# Fitting a nanobody to Vibrio YcgF

A lysine projects from a helix of YcgF, the blue light- and temperature-regulated antirepressor from Vibrio, and the starting nanobody surrounded it with polar and hydrophobic side chains. All structures here were modelled, and every gain, loss or tie in binding was computed rather than measured.

Target, possibly a single domain: MIRLLYYSKVSREMTMMDLKGILDVARKNNHQRGITGMLCFDNEYFLQILEGEPTTVSELFLIIGNDERHHDVTIMSVQSVEKRAFGEWNIGYAGSSEALQTQLAALMIDTFDPTVLNNKQAAALLYELSKTQTSL

Starting nanobody: QVQLQESGGGLVQAGGSLRLSCAASGSIVSFDSMGWYRQAPGKQRELVAVILLGRTDYADSVKGRFTISRDNAKNTVYLQMDSLRPEDTAVYYCNADVYSRGFSEYWGQGTQVTVSS

Backbone model:
Amino acid sequence: MIRLLYYSKVSREMTMMDLKGILDVARKNNHQRGITGMLCFDNEYFLQILEGEPTTVSELFLIIGNDERHHDVTIMSVQSVEKRAFGEWNIGYAGSSEALQTQLAALMIDTFDPTVLNNKQAAALLYELSKTQTSL
Amino acid sequence: QVQLQESGGGLVQAGGSLRLSCAASGSIVSFDSMGWYRQAPGKQRELVAVILLGRTDYADSVKGRFTISRDNAKNTVYLQMDSLRPEDTAVYYCNADVYSRGFSEYWGQGTQVTVSS
Repeated sequence: MIRLLYYSKVSREMTMMDLKGILDVARKNNHQRGITGMLCFDNEYFLQILEGEPTTVSELFLIIGNDERHHDVTIMSVQSVEKRAFGEWNIGYAGSSEALQTQLAALMIDTFDPTVLNNKQAAALLYELSKTQTSL
Repeated sequence: QVQLQESGGGLVQAGGSLRLSCAASGSIVSFDSMGWYRQAPGKQRELVAVILLGRTDYADSVKGRFTISRDNAKNTVYLQMDSLRPEDTAVYYCNADVYSRGFSEYWGQGTQVTVSS
């Protein structure tokens, strides 16, 4: 099983209508494919972890990479793992402004910008945000 | 459990206006997305207006004629529909999502809007 961490930059052409459609489709498809992970984003960036079978994650990442609604898709890490870190849910946006701001403050970062996070910081952010969802 | 209830549909002449309301009840939390879909007979359901990440957006077919808004104190979302056309005839559905809780998705039962020539 692999864990893939990546970020990308939101296209200026992407509307909120487009984003709503992406989130709806991703939720349903990732559940059916046994993909777990965590998505965090704002107006400028996507940051996501995908966990699952290597072929399935690879196929999904190629689809993500060919989507015109974002660009500069950048892999931060790929790890072989024995156990899921996000095993309770498939893909989620953790857009609580309080939860996100708490974790950004803990990382000493003023704004959400994945380009200035290292792999460990980005993974820790996504993991802590997912625990907030699990505890609710 | 969260429940959504639409109201304000009906019959109106072309060029007229309607205001749809969608009231949320039950264990209410902040929704991350609220929006309106519509489905005309024999067609797929389509998104017509959305509030997502504090921003509003509209389908091209309704832009400039429809206005989505929300009243957080009443936990209600509205769709003001002006300059109505016969092609706006559809069942209108309210939708709300919570992303911070594993993508909870809520739908109303729908309200009929009929625009006559």

Numbering runs sequentially along each chain, not by an antibody scheme. The lysine is target Lys20. Edited residues always belong to the nanobody, and each candidate was built from and compared with the reference, the best design so far.

## The helix and its neighboring loop

The first candidate was Asp32Gln/Ser100Ala/Glu105His. Asp32 in CDR1 had no stable partner; in CDR3, Ser100 grazed target Gln133 and Glu105 formed a salt bridge with target Arg27. The combination was predicted to be neutral and was not kept. In a shifted pose, Gln32 hydrogen-bonded to target Arg27 and Gln133, perhaps offsetting the lost salt bridge.

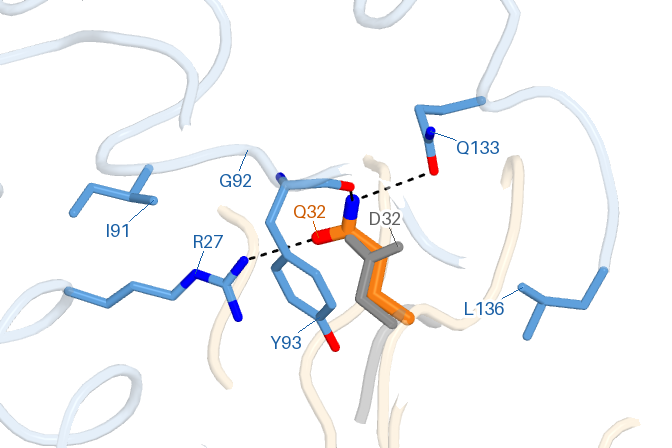
Asp32Gln near target Arg27 and Gln133, with the old side chain gray, the new one orange and target residues blue. Only one of the repeated predictions is pictured each time, with dashes for its possible hydrogen bonds; only those that persist from model to model count as bonds in the text.

Leu52Tyr/Arg55Trp/Tyr99Val changed two CDR2 residues and one in CDR3. Leu52 lay against target Met16, Leu19 and Lys20, Arg55 against Met16, and Tyr99 against Leu23. This candidate was far inferior by the score. No reliable pose emerged; two large rings may have crowded the helix.

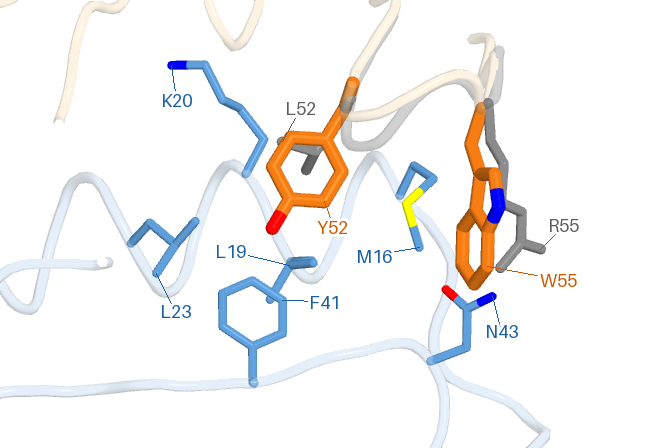
Leu52Tyr and Arg55Trp near target Met16, Leu19 and Lys20.

Tyr99Lys/Ser100Gln/Arg101Thr replaced that same tyrosine and two neighbors that only brushed target Gln133. Predicted binding was essentially unchanged, and the reference stayed. The pose moved and Lys99 settled against target Trp89 and Gln133, suggesting that this loosely attached stretch could trade partners.

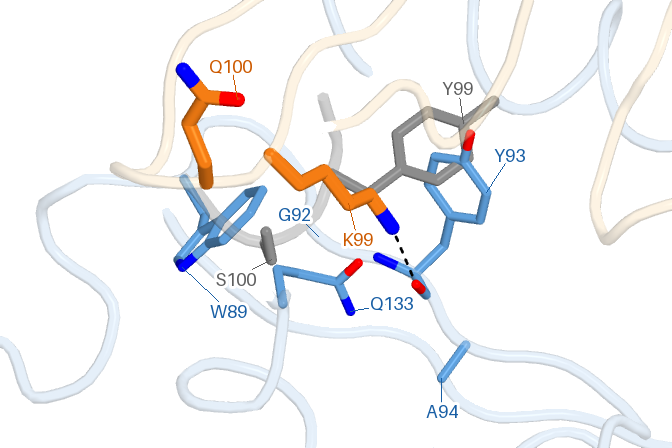
Tyr99Lys and Ser100Gln near target Trp89 and Gln133.

Asp32Gln/Ser100Ala/Phe103Asp revisited two lightly engaged positions and removed a CDR3 ring resting on target Arg27 and Ile91. It was predicted to be beneficial and became the reference. The nanobody repositioned, with Gln32 hydrogen-bonding to target Gln133 and Ala100 touching target Trp89. Asp103 had no consistent contact, but the binder's Tyr99 and Arg101 were now much more engaged. Since the first candidate shared the other two edits, removing Phe103 may have allowed this arrangement, though the two candidates also differed at position 105.

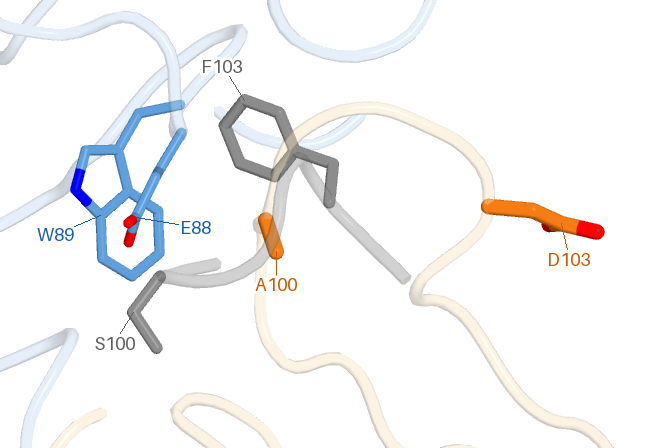
Phe103Asp and Ser100Ala with target Glu88 and Trp89.

## Along the helix and onto the strand

Leu52Pro/Tyr99Lys/Ser104Tyr came next. Leu52 covered target Met16, Leu19 and Leu23, while Ser104 skimmed Arg27. Tyr99 now hydrogen-bonded to target Lys20 and Asp24 and leaned on Leu23 and Arg27. The edits were predicted to destabilize the complex severely, and no dependable model resulted. Proline may have distorted CDR2, and lysine, tolerated earlier at 99, now displaced a better-connected tyrosine.

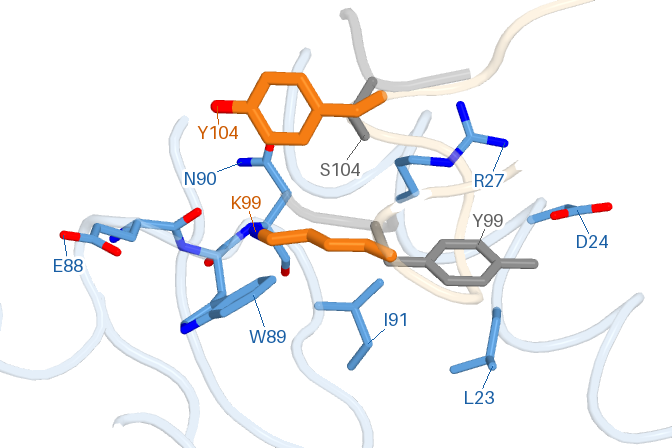
Tyr99Lys and Ser104Tyr near target Leu23, Asp24 and Arg27.

In Ser33Ile/Asp57Glu, the original CDR1 serine touched target Lys20, and the CDR2 aspartate hydrogen-bonded to the backbone of target Met16 and Met17. The pair was predicted to be strongly deleterious. The pose was uncertain, but aspartate is well suited to capping the exposed amides at a helix's start, and one extra carbon could spoil that geometry. Isoleucine may also have crowded the lysine.

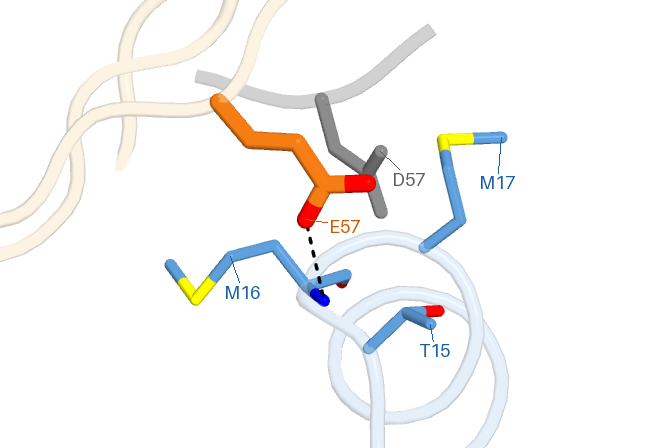
Asp57Glu beside target Thr15, Met16 and Met17.

Leu53Asp/Asp57Phe/Tyr99Trp altered that cap, the tyrosine bonded to target Lys20 and Asp24, and a CDR2 leucine lying on target Tyr93 and Ala94. By the score it fell far below the reference, without a trustworthy pose. Phenylalanine cannot cap a helix, tryptophan lacks the hydroxyl, and aspartate brings charge to a hydrophobic contact; any of these could have mattered.

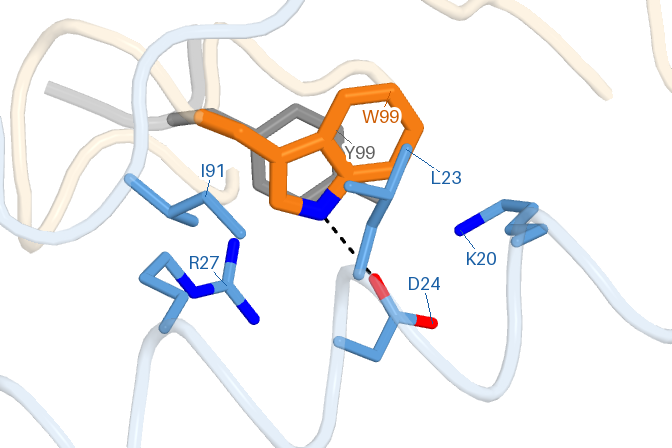
Tyr99Trp near target Lys20, Leu23, Asp24 and Arg27.

Leu53Pro/Arg101Ile changed the same leucine and an arginine that spread over target Thr36, Glu88, Trp89 and Asn90, hydrogen-bonding to the backbone of Gly87 and Glu88. A large destabilization was predicted, and the nanobody could not be placed with confidence. Proline may have strained CDR2, while isoleucine lacks arginine's reach and polar tip.

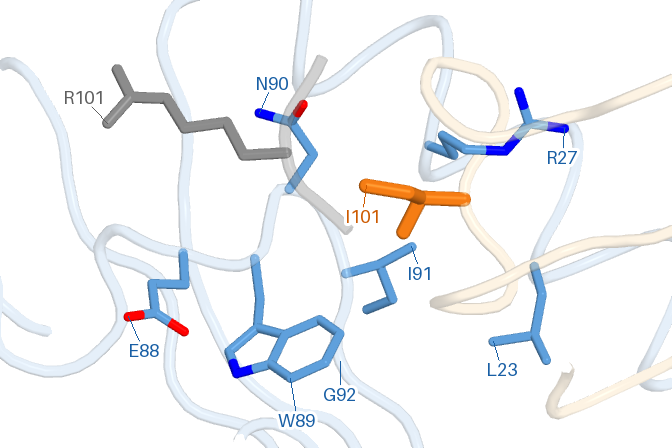
Arg101Ile near target Glu88, Trp89 and Asn90.

Leu53Tyr/Glu105His again replaced the leucine on target Tyr93 and Ala94, along with a glutamate that paired with target Arg27 but sat near the like-charged Asp24. This candidate was superior by the score and became the reference. Tyr53 reached target Leu23, Tyr93 and Gln133 and hydrogen-bonded to the backbone of Ile91. His105 hydrogen-bonded to target Arg27 without repelling Asp24. Both changes plausibly helped, but neither was tested alone.

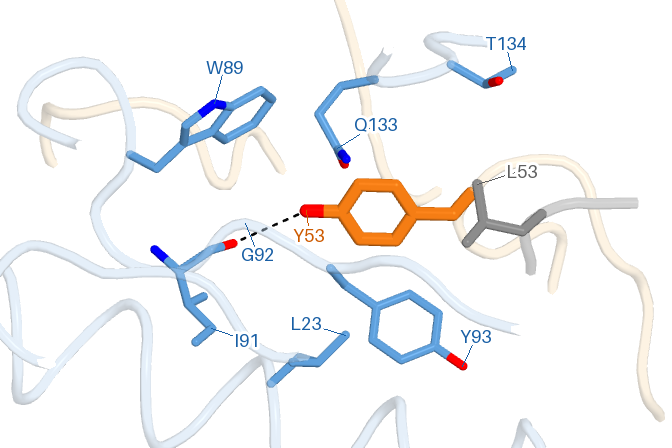
Leu53Tyr among target Leu23, Ile91, Tyr93 and Gln133.

## Between the helix and the C-terminal tail

Tyr53Lys/Val98Gly exchanged that newly placed ring and a CDR3 valine at the fringe of target Arg27. The prediction was strongly deleterious. Lys53 kept only the contact with target Tyr93, and target Lys20 lost its bonds to the binder's Asp97 and Tyr99. Lysine probably filled the space poorly, and glycine may have loosened CDR3.

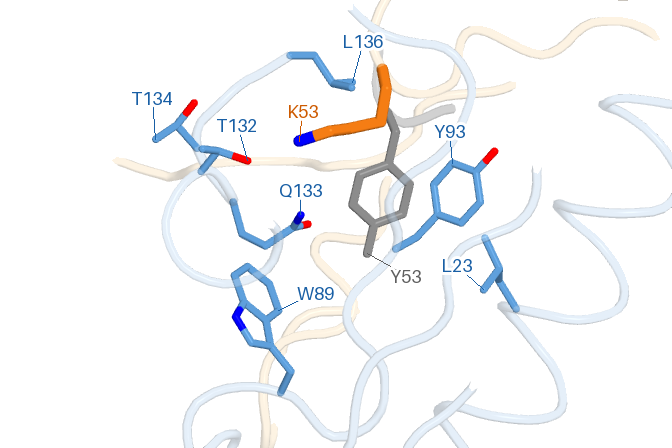
Tyr53Lys near target Leu23, Tyr93 and Gln133.

Ser33Ile/Leu52Gly concerned a serine now hydrogen-bonded to target Lys20 and a leucine spanning target Met16, Leu19, Lys20 and Leu23. Together they were predicted to destabilize the complex greatly. The pose shifted: Ile33 touched target Leu19 and Lys20 but offered no hydrogen bond, and Gly52 hardly reached Met16. Much of the helix's hydrophobic face was probably left uncovered.

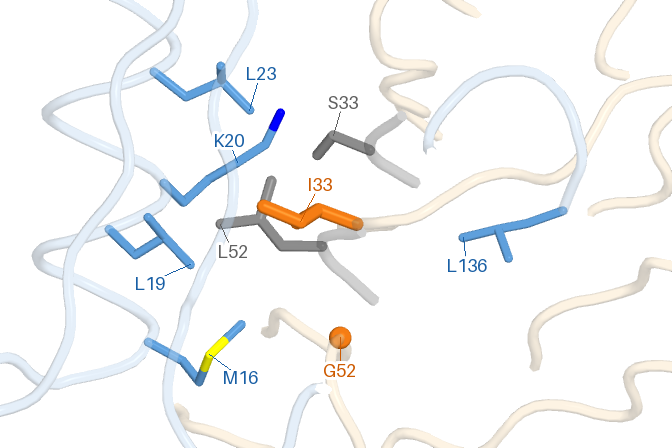
Ser33Ile and Leu52Gly facing target Met16, Leu19, Lys20 and Leu23.

Tyr53Glu/Ala100Val replaced the ring between target Leu23, Tyr93 and Gln133 and the alanine on target Trp89. The result was markedly inferior by the score. Val100 kept its partner, and Glu53 lay along target Tyr93 and Ala94, bonding to the Gly95 backbone. However, the binder's Tyr99 lost its hydrogen bonds to target Lys20 and Asp24, a likely cost.

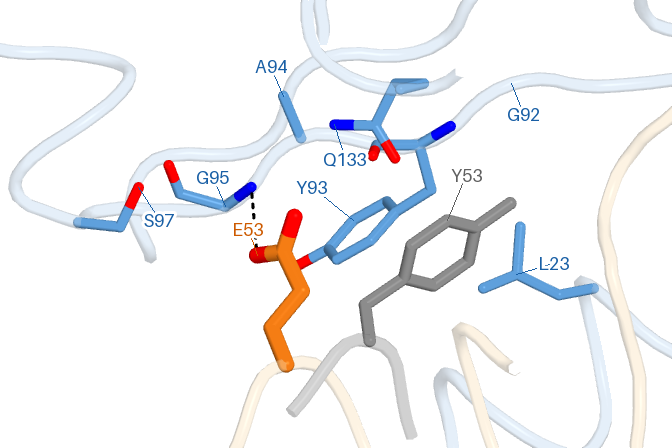
Tyr53Glu near target Tyr93, Ala94 and Gly95.

Val29Ser/Val98Ser changed a CDR1 valine with no lasting contact and the valine at the edge of target Arg27. The edits were predicted to stabilize the complex and were carried into a new reference. The backbone of Ser29 hydrogen-bonded to target Ser135 in the tail, while Ser98 stayed peripheral and Tyr53 lost its contacts with target Leu23 and Ile91. These contacts do not clearly explain the gain.

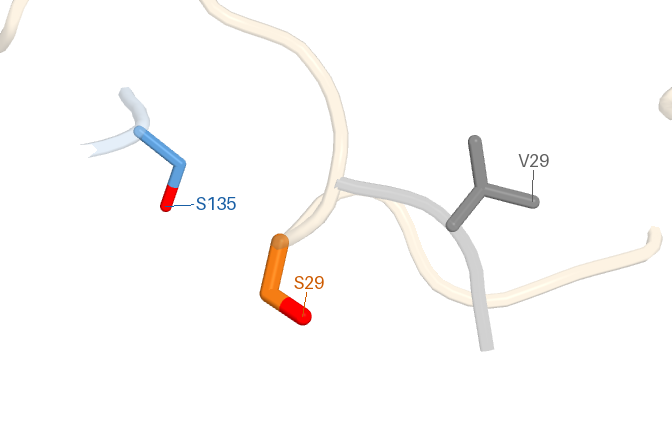
Val29Ser beside target Ser135.

## The loop, strand and tail

Tyr53Leu/Arg101Tyr replaced the ring on target Tyr93 and the arginine that touched target Thr36 and Asn90, shared a backbone hydrogen bond with Glu88, and approached the like-charged Arg84. It was predicted to be highly deleterious. Tyr101 made broad contact with the target loop, but the binder's Asp97 and Asp103 lost their salt bridges to target Lys20 and Arg27, respectively. A good local fit apparently came at the expense of the helix.

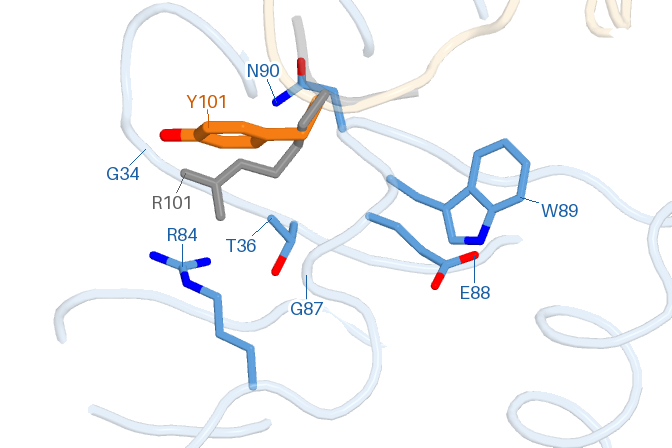
Arg101Tyr near target Thr36, Glu88, Trp89 and Asn90.

Tyr53Leu/Arg101Tyr/His105Glu repeated those edits and also replaced the histidine bonded to target Arg27. It too scored far below the reference. Glu105 regained its salt bridge, but the binder's Asp97 again lost its bridge to target Lys20, and Tyr99 lost its backbone bond to target Ile91. The restored charge pair seemingly could not compensate.

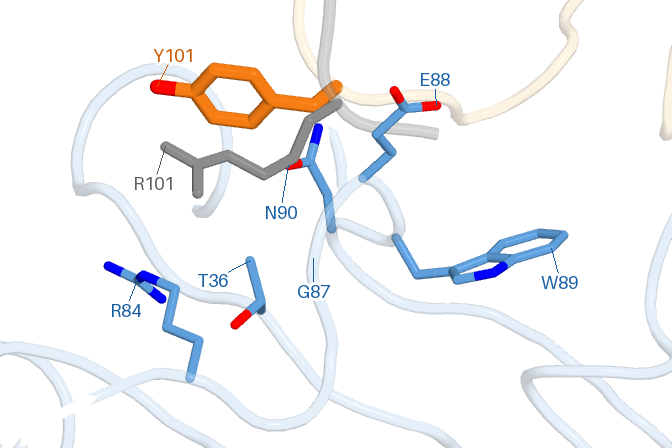
Arg101Tyr near target Arg84, Glu88 and Trp89.

Ser29Thr/Phe31Met/Ile51Val addressed the tail, where Ser29 and Phe31 in CDR1 bonded through their backbones to target Ser135 and Leu136, and Ile51 in CDR2 touched Leu136. The effect was predicted to be neutral, so the reference stood. All three contacts survived, probably because backbone bonds tolerate different side chains and valine resembles isoleucine.

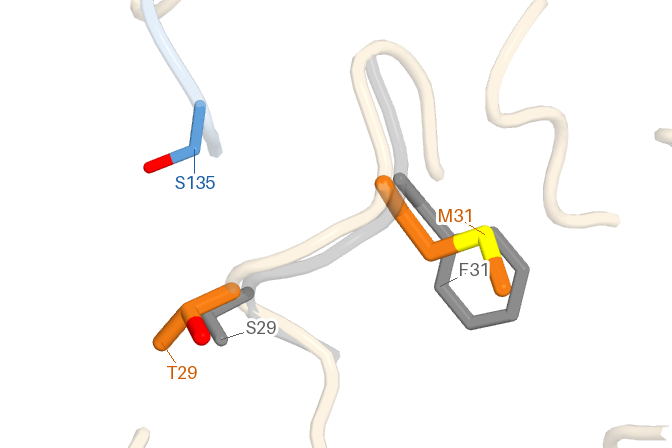
Phe31Met and Ser29Thr with target Ser135.

Phe31Leu/Tyr99Asn changed that phenylalanine and the CDR3 tyrosine, which now hydrogen-bonded to target Lys20 and Asp24, lay against Leu23, Arg27 and Ile91, and paired with the backbone of Asn90 and Ile91. Severe destabilization was predicted. Leu31 kept its backbone bond, whereas Asn99 left the helix for target Trp89 and Gln133. The lost link between helix and loop was the likelier cause.

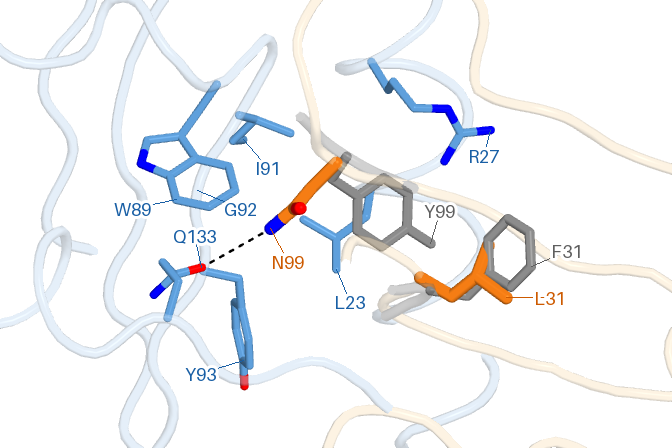
Tyr99Asn and Phe31Leu with target Leu23, Arg27, Trp89 and Gln133.

Tyr53Phe/Tyr99Met removed the hydroxyl from the ring on target Tyr93 and replaced that same bridging tyrosine. The candidate was much inferior by the score. Phe53 touched target Leu23 and Tyr93, and Met99 still met Leu23 and Arg27 but lost all of the tyrosine's hydrogen bonds. Hydrophobic contact alone appeared insufficient at 99 in this pose.

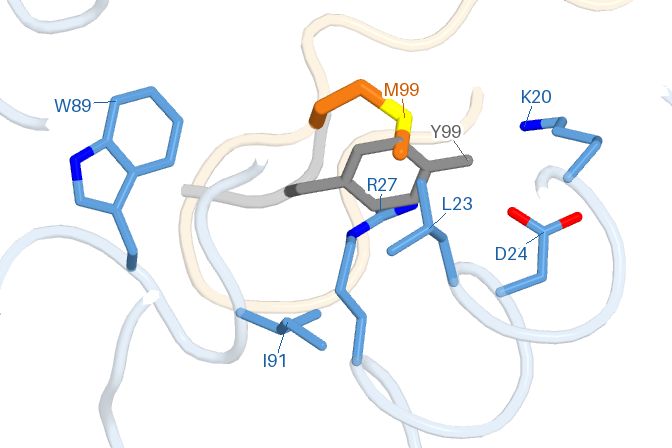
Tyr99Met near target Lys20, Leu23, Asp24 and Arg27.

## What the site asks of a binder

The best design carried Val29Ser/Asp32Gln/Leu53Tyr/Val98Ser/Ser100Ala/Phe103Asp/Glu105His. It was far superior to the start by the score, with a confidently modelled interface.

Final nanobody: QVQLQESGGGLVQAGGSLRLSCAASGSISSFQSMGWYRQAPGKQRELVAVILYGRTDYADSVKGRFTISRDNAKNTVYLQMDSLRPEDTAVYYCNADSYARGDSHYWGQGTQVTVSS

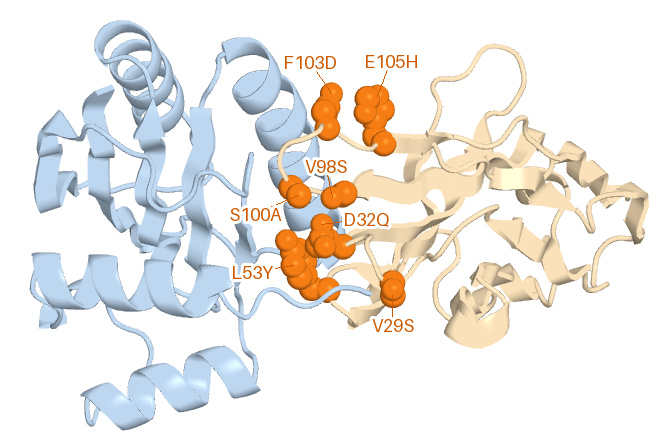
The final complex, with the target pale blue, the nanobody pale orange and side chains differing from the start as orange spheres.

The predictions favor a polar surround for target Lys20, supplied by the binder's Ser33, Asn95, Asp97 and Tyr99. That tyrosine also ties the helix to the target's Asn90 and Ile91. Beside it, they favor leucine at 52 over the helix's hydrophobic face and aspartate at 57 to cap its start.

Further out, the preferred design placed tyrosine at 53 on target Tyr93, alanine at 100 on Trp89, arginine at 101 along the loop, and Asp103 and His105 against target Arg27. CDR1 held the tail largely through its backbone and tolerated conservative edits.

Because edits came in groups, individual preferences remain inferences. The predictions argue against charge at 53, proline or glycine in CDR2, bulk at 33, replacing Leu52 or Asp57, and, once CDR3 is seated, replacing Tyr99 or Arg101. They especially disfavor new contacts gained at the cost of the bonds to target Lys20.